# Changing an antibody Fv against an ABM domain-containing protein

The target is an ABM domain-containing protein from Novosphingobium: MAIGGLVRLVPKPGAEAELLERVRDIVEDVRGEPGNVVAYVLRDDANPDDVLMFELFADDAAIAAHRAAPHSHEKGPKIAALLAKPMESQFVETRESLG

The starting Fv, numbered sequentially along each chain (H: and L: mark its heavy and light residues, while target residues have no prefix): VH: EVKLVESGGGLVAPGGSLKLSCAASGFTFSKYIFSWVRQTPEKRLEWVAYIDNDGSQKYYPDTVKGRFTISRDNAKNTLYLQMSSLKSEDTAIYYCIRKVNGDQYWGQGTTLTVSS VL: DVLMTQTPLSLPVSLGDQASISCRSSQTEGSINWLASVEWYLQKPGQSPKLLIYRNTSRASGVPDRFSGSGSGTDFTLKISRVEAEDLGVYYCFQNSGEHLTFGGGTKLEIK

Here is the predicted structure of the unmutated complex.
Amino acid sequence: MAIGGLVRLVPKPGAEAELLERVRDIVEDVRGEPGNVVAYVLRDDANPDDVLMFELFADDAAIAAHRAAPHSHEKGPKIAALLAKPMESQFVETRESLG
Amino acid sequence: EVKLVESGGGLVAPGGSLKLSCAASGFTFSKYIFSWVRQTPEKRLEWVAYIDNDGSQKYYPDTVKGRFTISRDNAKNTLYLQMSSLKSEDTAIYYCIRKVNGDQYWGQGTTLTVSS
Amino acid sequence: DVLMTQTPLSLPVSLGDQASISCRSSQTEGSINWLASVEWYLQKPGQSPKLLIYRNTSRASGVPDRFSGSGSGTDFTLKISRVEAEDLGVYYCFQNSGEHLTFGGGTKLEIK
């Protein structure tokens, strides 16, 4: 059973392209985390300037490591500075087994 | 039955040291992450330490960083909190906590009093 | 550092009332909260805290469905649809954001 979330990042006006670029960059680091199952950067068709991240992790320890990862501390503040509001997360968990 | 039993609390002078233990039984200890949380006399709850399942990741708030060390002995099913340079504001009931998803177990706590 | 501001500090109710408790995270500019989660706890006199809600909205095992959690970002709410005597005690919210693991100050739910 994997757990994770859908994260919405809303850019400040004029920061749309930079936000997307920085989120793509950090998602590559996230995919390298030992406990990451998947990570995607998604487009919301209804709000195309928003950036969505979909992430799944093997367990709670993987999420704790994700929150504390060096790339989270090193790259996170520049991403946060581009946001119009705090990021929003909806937690999810798989109903099916993942390999 | 899952059991967590804290021990090692007591009265300590400011600047002193103390090591807390949490003895665990009823589950596979090495598969779980643990935390220490303390409750002050004013009833505030404060997280003070986290350790992952193999002990490779440890985290602390700034208020205790450099003074407290969490550790575990997976062979003995025991969690530890080594505390040094103790201050009066460290006076609290200390709980060990096992977490997985929505399944949490808290011990009954052990009391540390730091007083002259 | 992030503060969890919990309101109200005291919430007097009659049995059967709906109760609502709020927590607000004081996220600093430039801080990031990757998959930050809020938990809600109830502590009855003489007991250790017990988990009610985790990951913002999920009820812990054995928690009645009259408890519900909601919110995201910086604003979170615990609702109790019909307060029973066993619900009395002190409620705490807690946010885990990796760098900031912070409890709210507590809300005492008590009989009017």

All structures and binding effects here come from computation rather than measurement.

## CDR-L1 and the target's helices

For the L:I32Y + L:W34F + L:N56H mutant, predicted affinity declines. L:I32 lies against G76, A80 and M87, whereas the tyrosine contacts S72, G76 and P77 and hydrogen-bonds to H73. L:F34 keeps I26 and M87 and adds I79, but loses tryptophan's contacts with M53 and S72 and its backbone hydrogen bond to R67. In CDR-L2, L:H56 rests on F91, which asparagine only grazes.

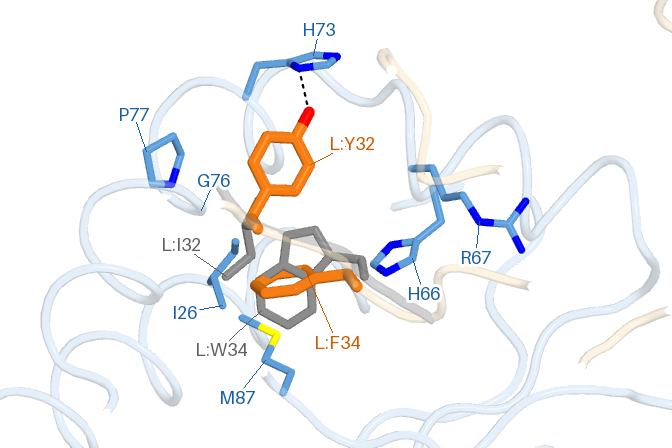
L:W34F and L:I32Y near I26, R67, H73 and M87, with old side chains gray, new ones orange and target residues blue. The close-ups each come from a single predicted structure, whose polar contacts are dashed; the description keeps to bonds found in a majority of the models.

Should L:N33I + L:W34F + L:N56H be made, recognition of the target is predicted to deteriorate. L:I33 skims M87 as asparagine did, and L:F34 merely brushes H66 and R67. Losing tryptophan's hydrophobic contacts may outweigh a new hydrogen bond from L:H56 to S89.

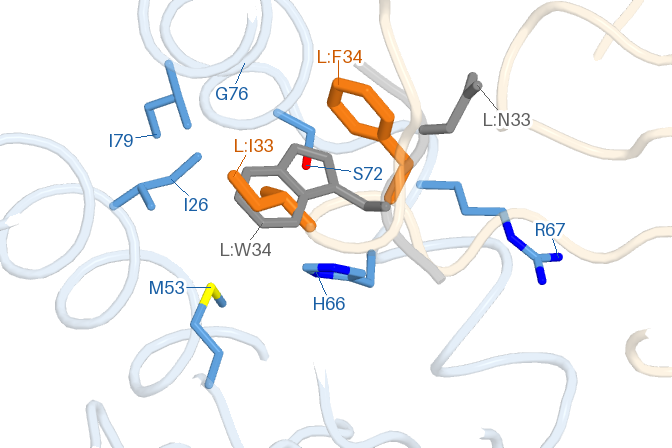
L:W34F and L:N33I near I26, M53, H66 and R67.

Next comes L:I32Y + L:N33I + L:N56H, and the predicted outcome is a loss of affinity. L:Y32 sits against H66, R67 and S72, away from isoleucine's partners, while L:I33 finds no stable contact and L:H56 again meets F91. L:N56H is common to all three mutants so far, but none isolates it.

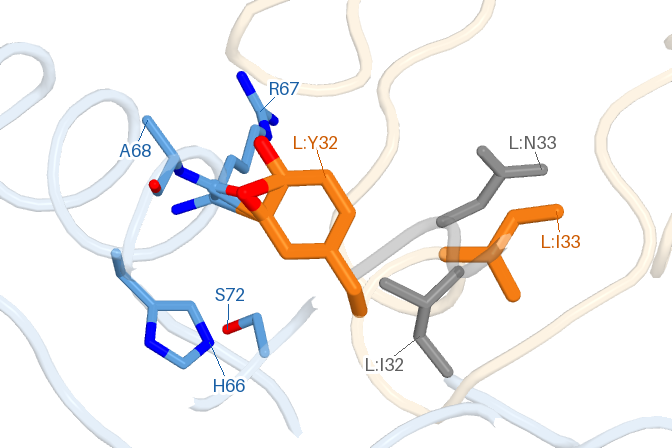
L:I32Y and L:N33I near H66, R67 and S72, with the old binder laid onto the new pose.

L:G30V likely makes the Fv a looser binder than the parent sequence. Glycine grazes P77 and A80, and valine grazes M87 instead. L:I32 loses M87, L:L35 trades V7 for H66, and framework residue L:T74 leaves P86, suggesting that a branched side chain here shifts the loop.

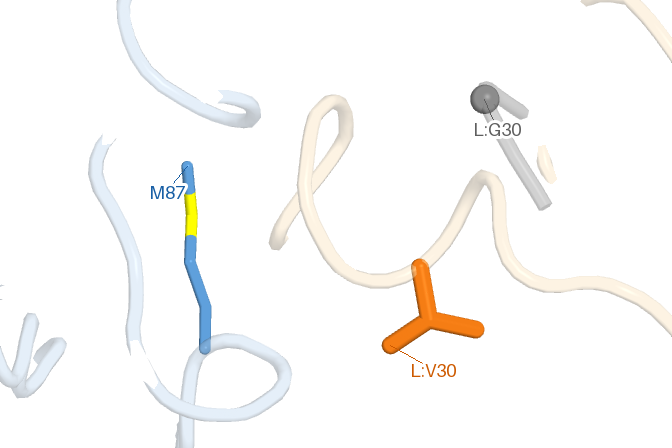
L:G30V near M87, with the old binder laid onto the new pose.

## Around R67, E93 and D60

L:G98R, in CDR-L3, is predicted to render the Fv much less potent at binding. Arginine presses against R67, which glycine hardly reaches, and L:L35 loses V7. Crowding and two adjacent positive charges are plausible causes.

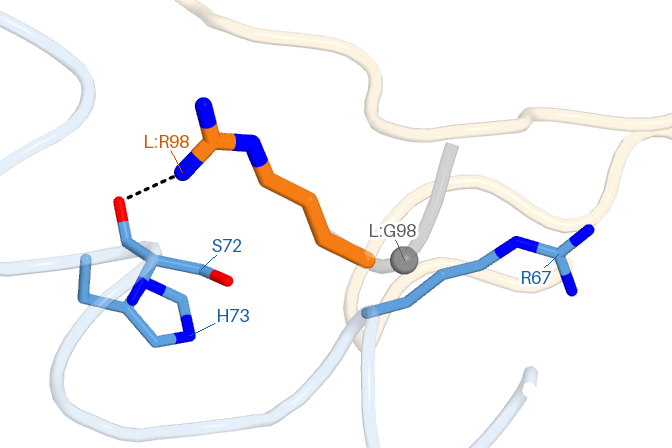
L:G98R near R67, S72 and H73.

H:I33M + L:R55V + L:N96W is expected to lower affinity sharply. In the parent sequence, H:I33 touches A61, L:N96 touches R67, and L:R55 lies on F91 while forming a salt bridge with E93. Valine cannot make that bridge, but the mutant has no reliable pose, so blame cannot be assigned.

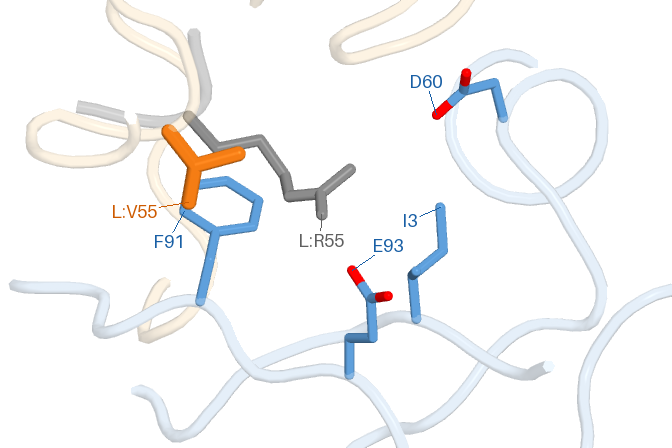
L:R55V near F91 and E93, with the mutant laid onto the earlier design's pose.

For the L:E29R + L:R55Y + L:N56R mutant, computed affinity falls steeply. L:E29 has no lasting contact to lose and L:N56 has only faint ones. The pose is again uncertain, and the shared removal of L:R55 hints that its pairing with E93 matters.

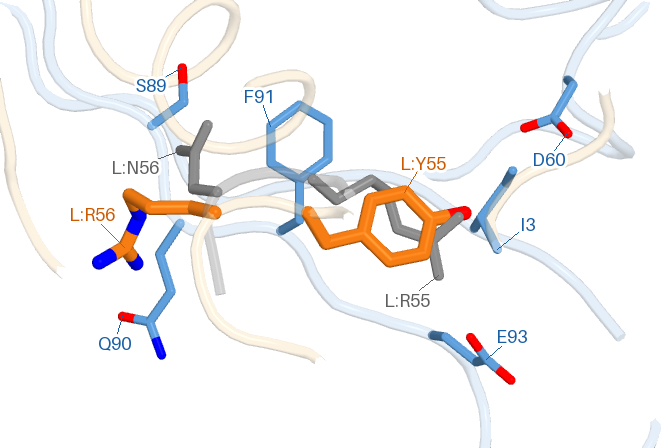
L:R55Y and L:N56R near S89, F91 and E93, with the mutant laid onto the earlier design's pose.

Should H:N101V be made in CDR-H3, modelled recognition worsens. A backbone hydrogen bond to D60 gives way to simple packing, and H:Y50 loses A64. A polar residue probably suits this acidic spot better.

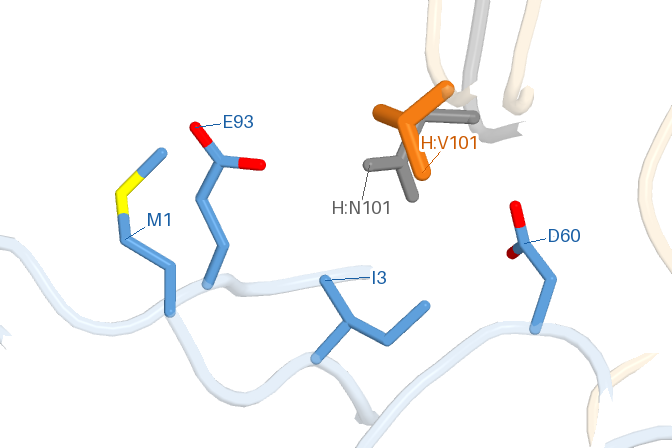
H:N101V near I3, D60 and E93.

The prediction for L:I32R + L:G98S + L:E99D is a large loss of affinity. L:R32 hydrogen-bonds to H73 and the R67 backbone, but abandons isoleucine's nonpolar patch. L:S98 hardly touches R67, and the shorter L:D99 loses glutamate's hydrogen bond to H73. The new bonds apparently fail to compensate.

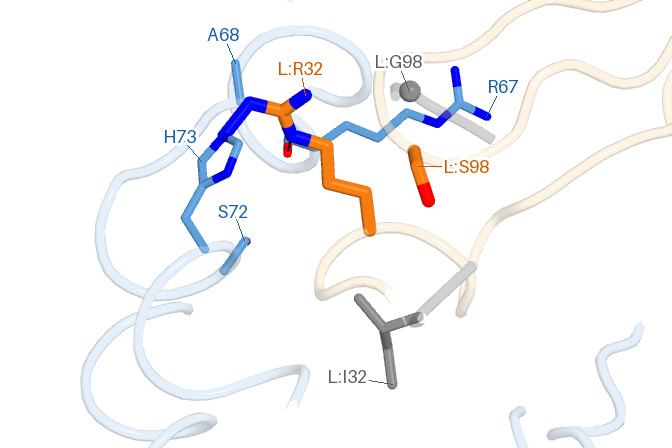
L:I32R and L:G98S near R67, S72 and H73, with the old binder laid onto the new pose.

## CDR-L1 and CDR-L2 between helix and sheet

L:L35E likely makes the Fv a far looser binder. Leucine nestles against G5, V7, F57 and F91 on the target's sheet and makes a backbone hydrogen bond to R67. Glutamate yields no dependable pose, probably because burying a charge among these nonpolar residues is costly.

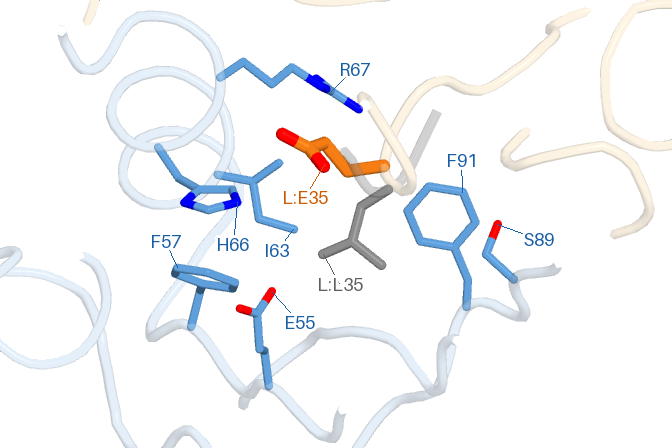
L:L35E near E55, F57, R67 and F91.

L:I32Y + L:N33I + L:W34F renders the Fv more potent in predicted binding, and this mutant becomes the parent sequence. L:Y32 covers S72, H73, G76 and P77 and hydrogen-bonds to H73. L:I33 now packs against R67, and L:F34 fits among L9, I26, M53, H66 and M87. L:L35 adds G4 and E55, while framework residue L:S72 hydrogen-bonds to the S89 backbone.

The loop seems to seat better as a whole. Each pair of these changes fared worse earlier, but always alongside L:N56H, so we cannot tell whether all three are needed.

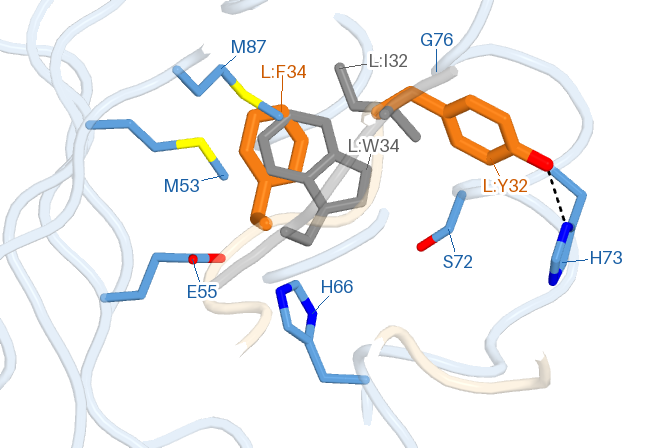
L:W34F and L:I32Y near M53, H66, H73 and M87.

L:T28Y + L:Y32T + L:F34I is expected to reduce affinity greatly. L:Y28 gains P86, where threonine had no firm contact, but L:T32 only skims the helix and L:I34 leaves the hydrophobic cluster for R67 and S72. L:I33 moves from R67 to I79 and A80, and L:L35 loses G4 and V7. The smaller side chains may fill the site poorly.

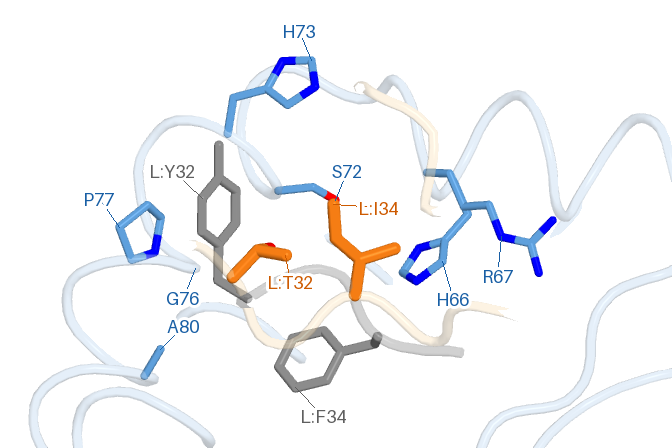
L:F34I and L:Y32T near R67, S72, H73 and P77.

For the L:N56H mutant, predicted affinity drops. In the current parent sequence asparagine already rests on F91, as histidine does, so the contacts do not explain the loss. The result suggests that this change may also have burdened the first three mutants.

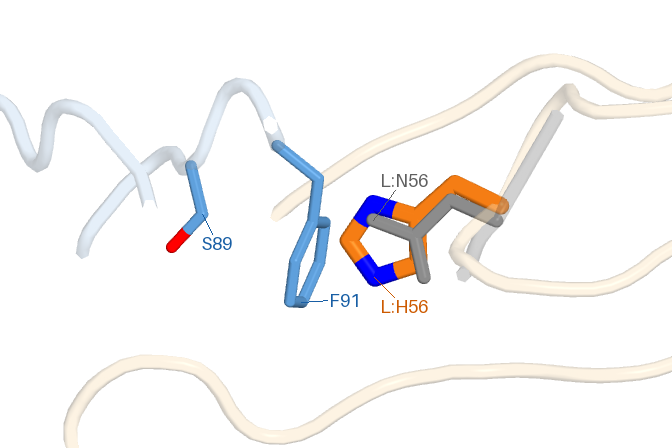
L:N56H near S89 and F91.

Should L:T28P + L:F34P + L:R55P be made, recognition is predicted to deteriorate severely. No trustworthy pose emerges. The prolines remove both the L:F34 ring and the L:R55 salt bridge, and may also distort the loops.

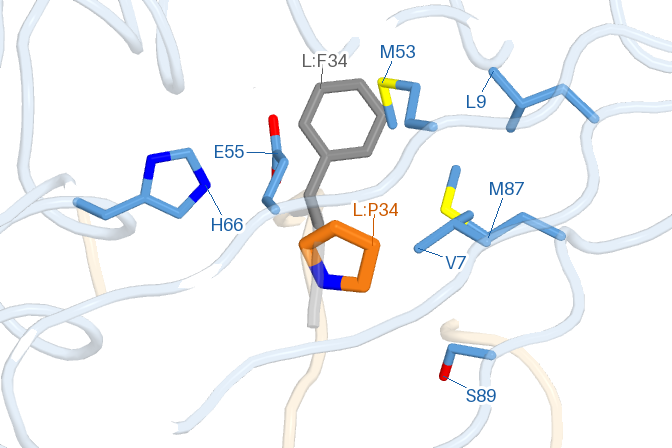
L:F34P near L9, M53, H66 and M87.

With L:Y32K, the predicted outcome is a major loss of affinity. Tyrosine lays its ring along the helix from S72 to P77, while the lysine mutant cannot be placed with confidence. Together with the earlier arginine, this suggests that the position disfavors a flexible, positively charged side chain.

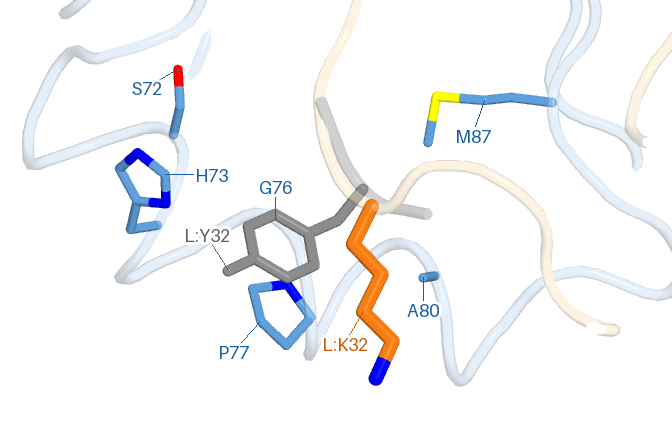
L:Y32K near S72, H73, G76 and P77.

## CDR-H3, CDR-L3 and their neighbors

H:K99E + H:V100E + L:S31Q likely makes the Fv a tighter binder, and all three changes are carried forward. The old residues make little or no contact, and L:Q31 only brushes A80 and M87. Both glutamates lie near the like-charged D60, which would ordinarily be unfavorable, and L:F34 loses H66. A new hydrogen bond from H:N101 to E93 may help, but the contacts do not clearly account for the gain.

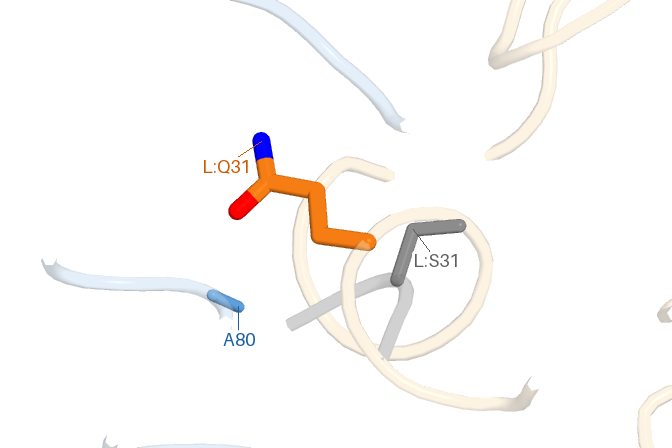
L:S31Q near A80.

H:Y50W + H:E99Y + L:G98Y is predicted to render the Fv far less potent at binding. H:W50 keeps tyrosine's contact with A64, H:Y99 has no stable partner, and L:Y98 spreads over R67, A68 and H73. The hydrogen bonds from L:Y32 to H73 and from H:N101 to E93 disappear. All three replacements of L:G98 appear in much poorer mutants, so glycine may be preferred, though only arginine was tried alone.

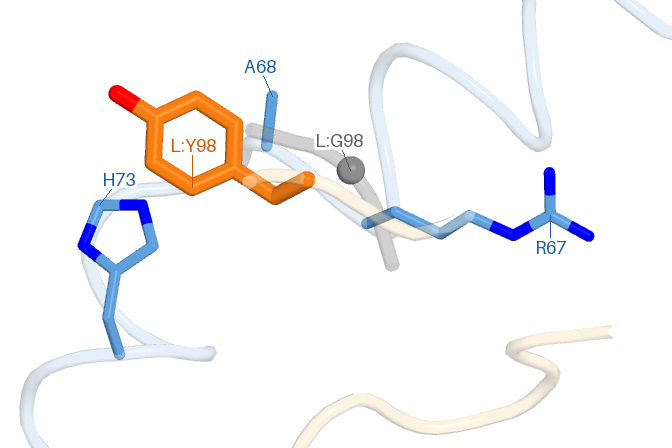
L:G98Y near R67, A68 and H73.

L:L101S, in CDR-L3, is expected to raise affinity and is kept. Neither leucine nor serine holds a contact with the target, but nearby L:N96 gains a hydrogen bond to R67. The effect is probably indirect, through the shape of the loop.

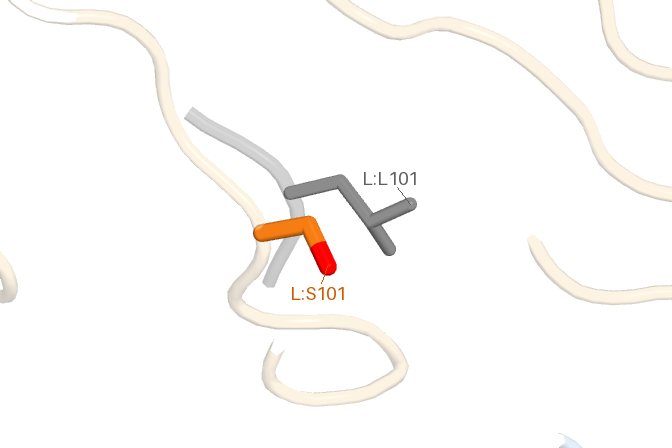
L:L101S, with no target residue close enough to be drawn.

## What the predictions favor

The best design carries H:K99E + H:V100E + L:S31Q + L:I32Y + L:N33I + L:W34F + L:L101S. It has a confidently modelled interface and is predicted to bind far better than the starting Fv.

Its sequence is: VH: EVKLVESGGGLVAPGGSLKLSCAASGFTFSKYIFSWVRQTPEKRLEWVAYIDNDGSQKYYPDTVKGRFTISRDNAKNTLYLQMSSLKSEDTAIYYCIREENGDQYWGQGTTLTVSS VL: DVLMTQTPLSLPVSLGDQASISCRSSQTEGQYIFLASVEWYLQKPGQSPKLLIYRNTSRASGVPDRFSGSGSGTDFTLKISRVEAEDLGVYYCFQNSGEHSTFGGGTKLEIK

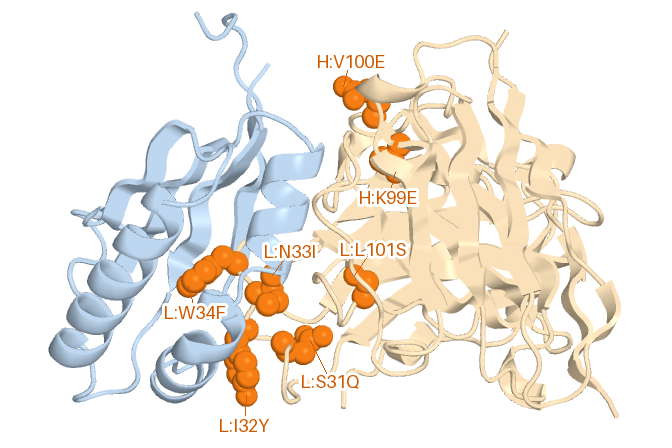
The whole final complex, with the target pale blue, the binder pale orange and the side chains that differ from the start as orange spheres.

The predictions favor a hydrophobic CDR-L1 set between the target's helices and sheet. L:L35 covers the sheet around V7, F57 and F91, and the ring of L:F34 meets I26, M53, H66, I79 and M87. L:I33 lies against R67 and L:Y32 against G76 and P77, although the tyrosine's hydrogen bond to H73 is absent from the final model.

Around this core, they favor polar partners: L:S37, L:N96 and the L:L35 backbone for R67, L:R55 for E93, and H:N101 for D60. H:I33, H:Y50 and H:Y59 add packing along the helix from A61 to A68, and a small serine at L:101 appears to help indirectly.

They disfavor glutamate at L:35, positive charge at L:32, histidine at L:56, valine at H:101 and bulk in place of L:G30 or L:G98. Losing L:R55 or shrinking L:F34 also looks risky, though each was tried only alongside other changes.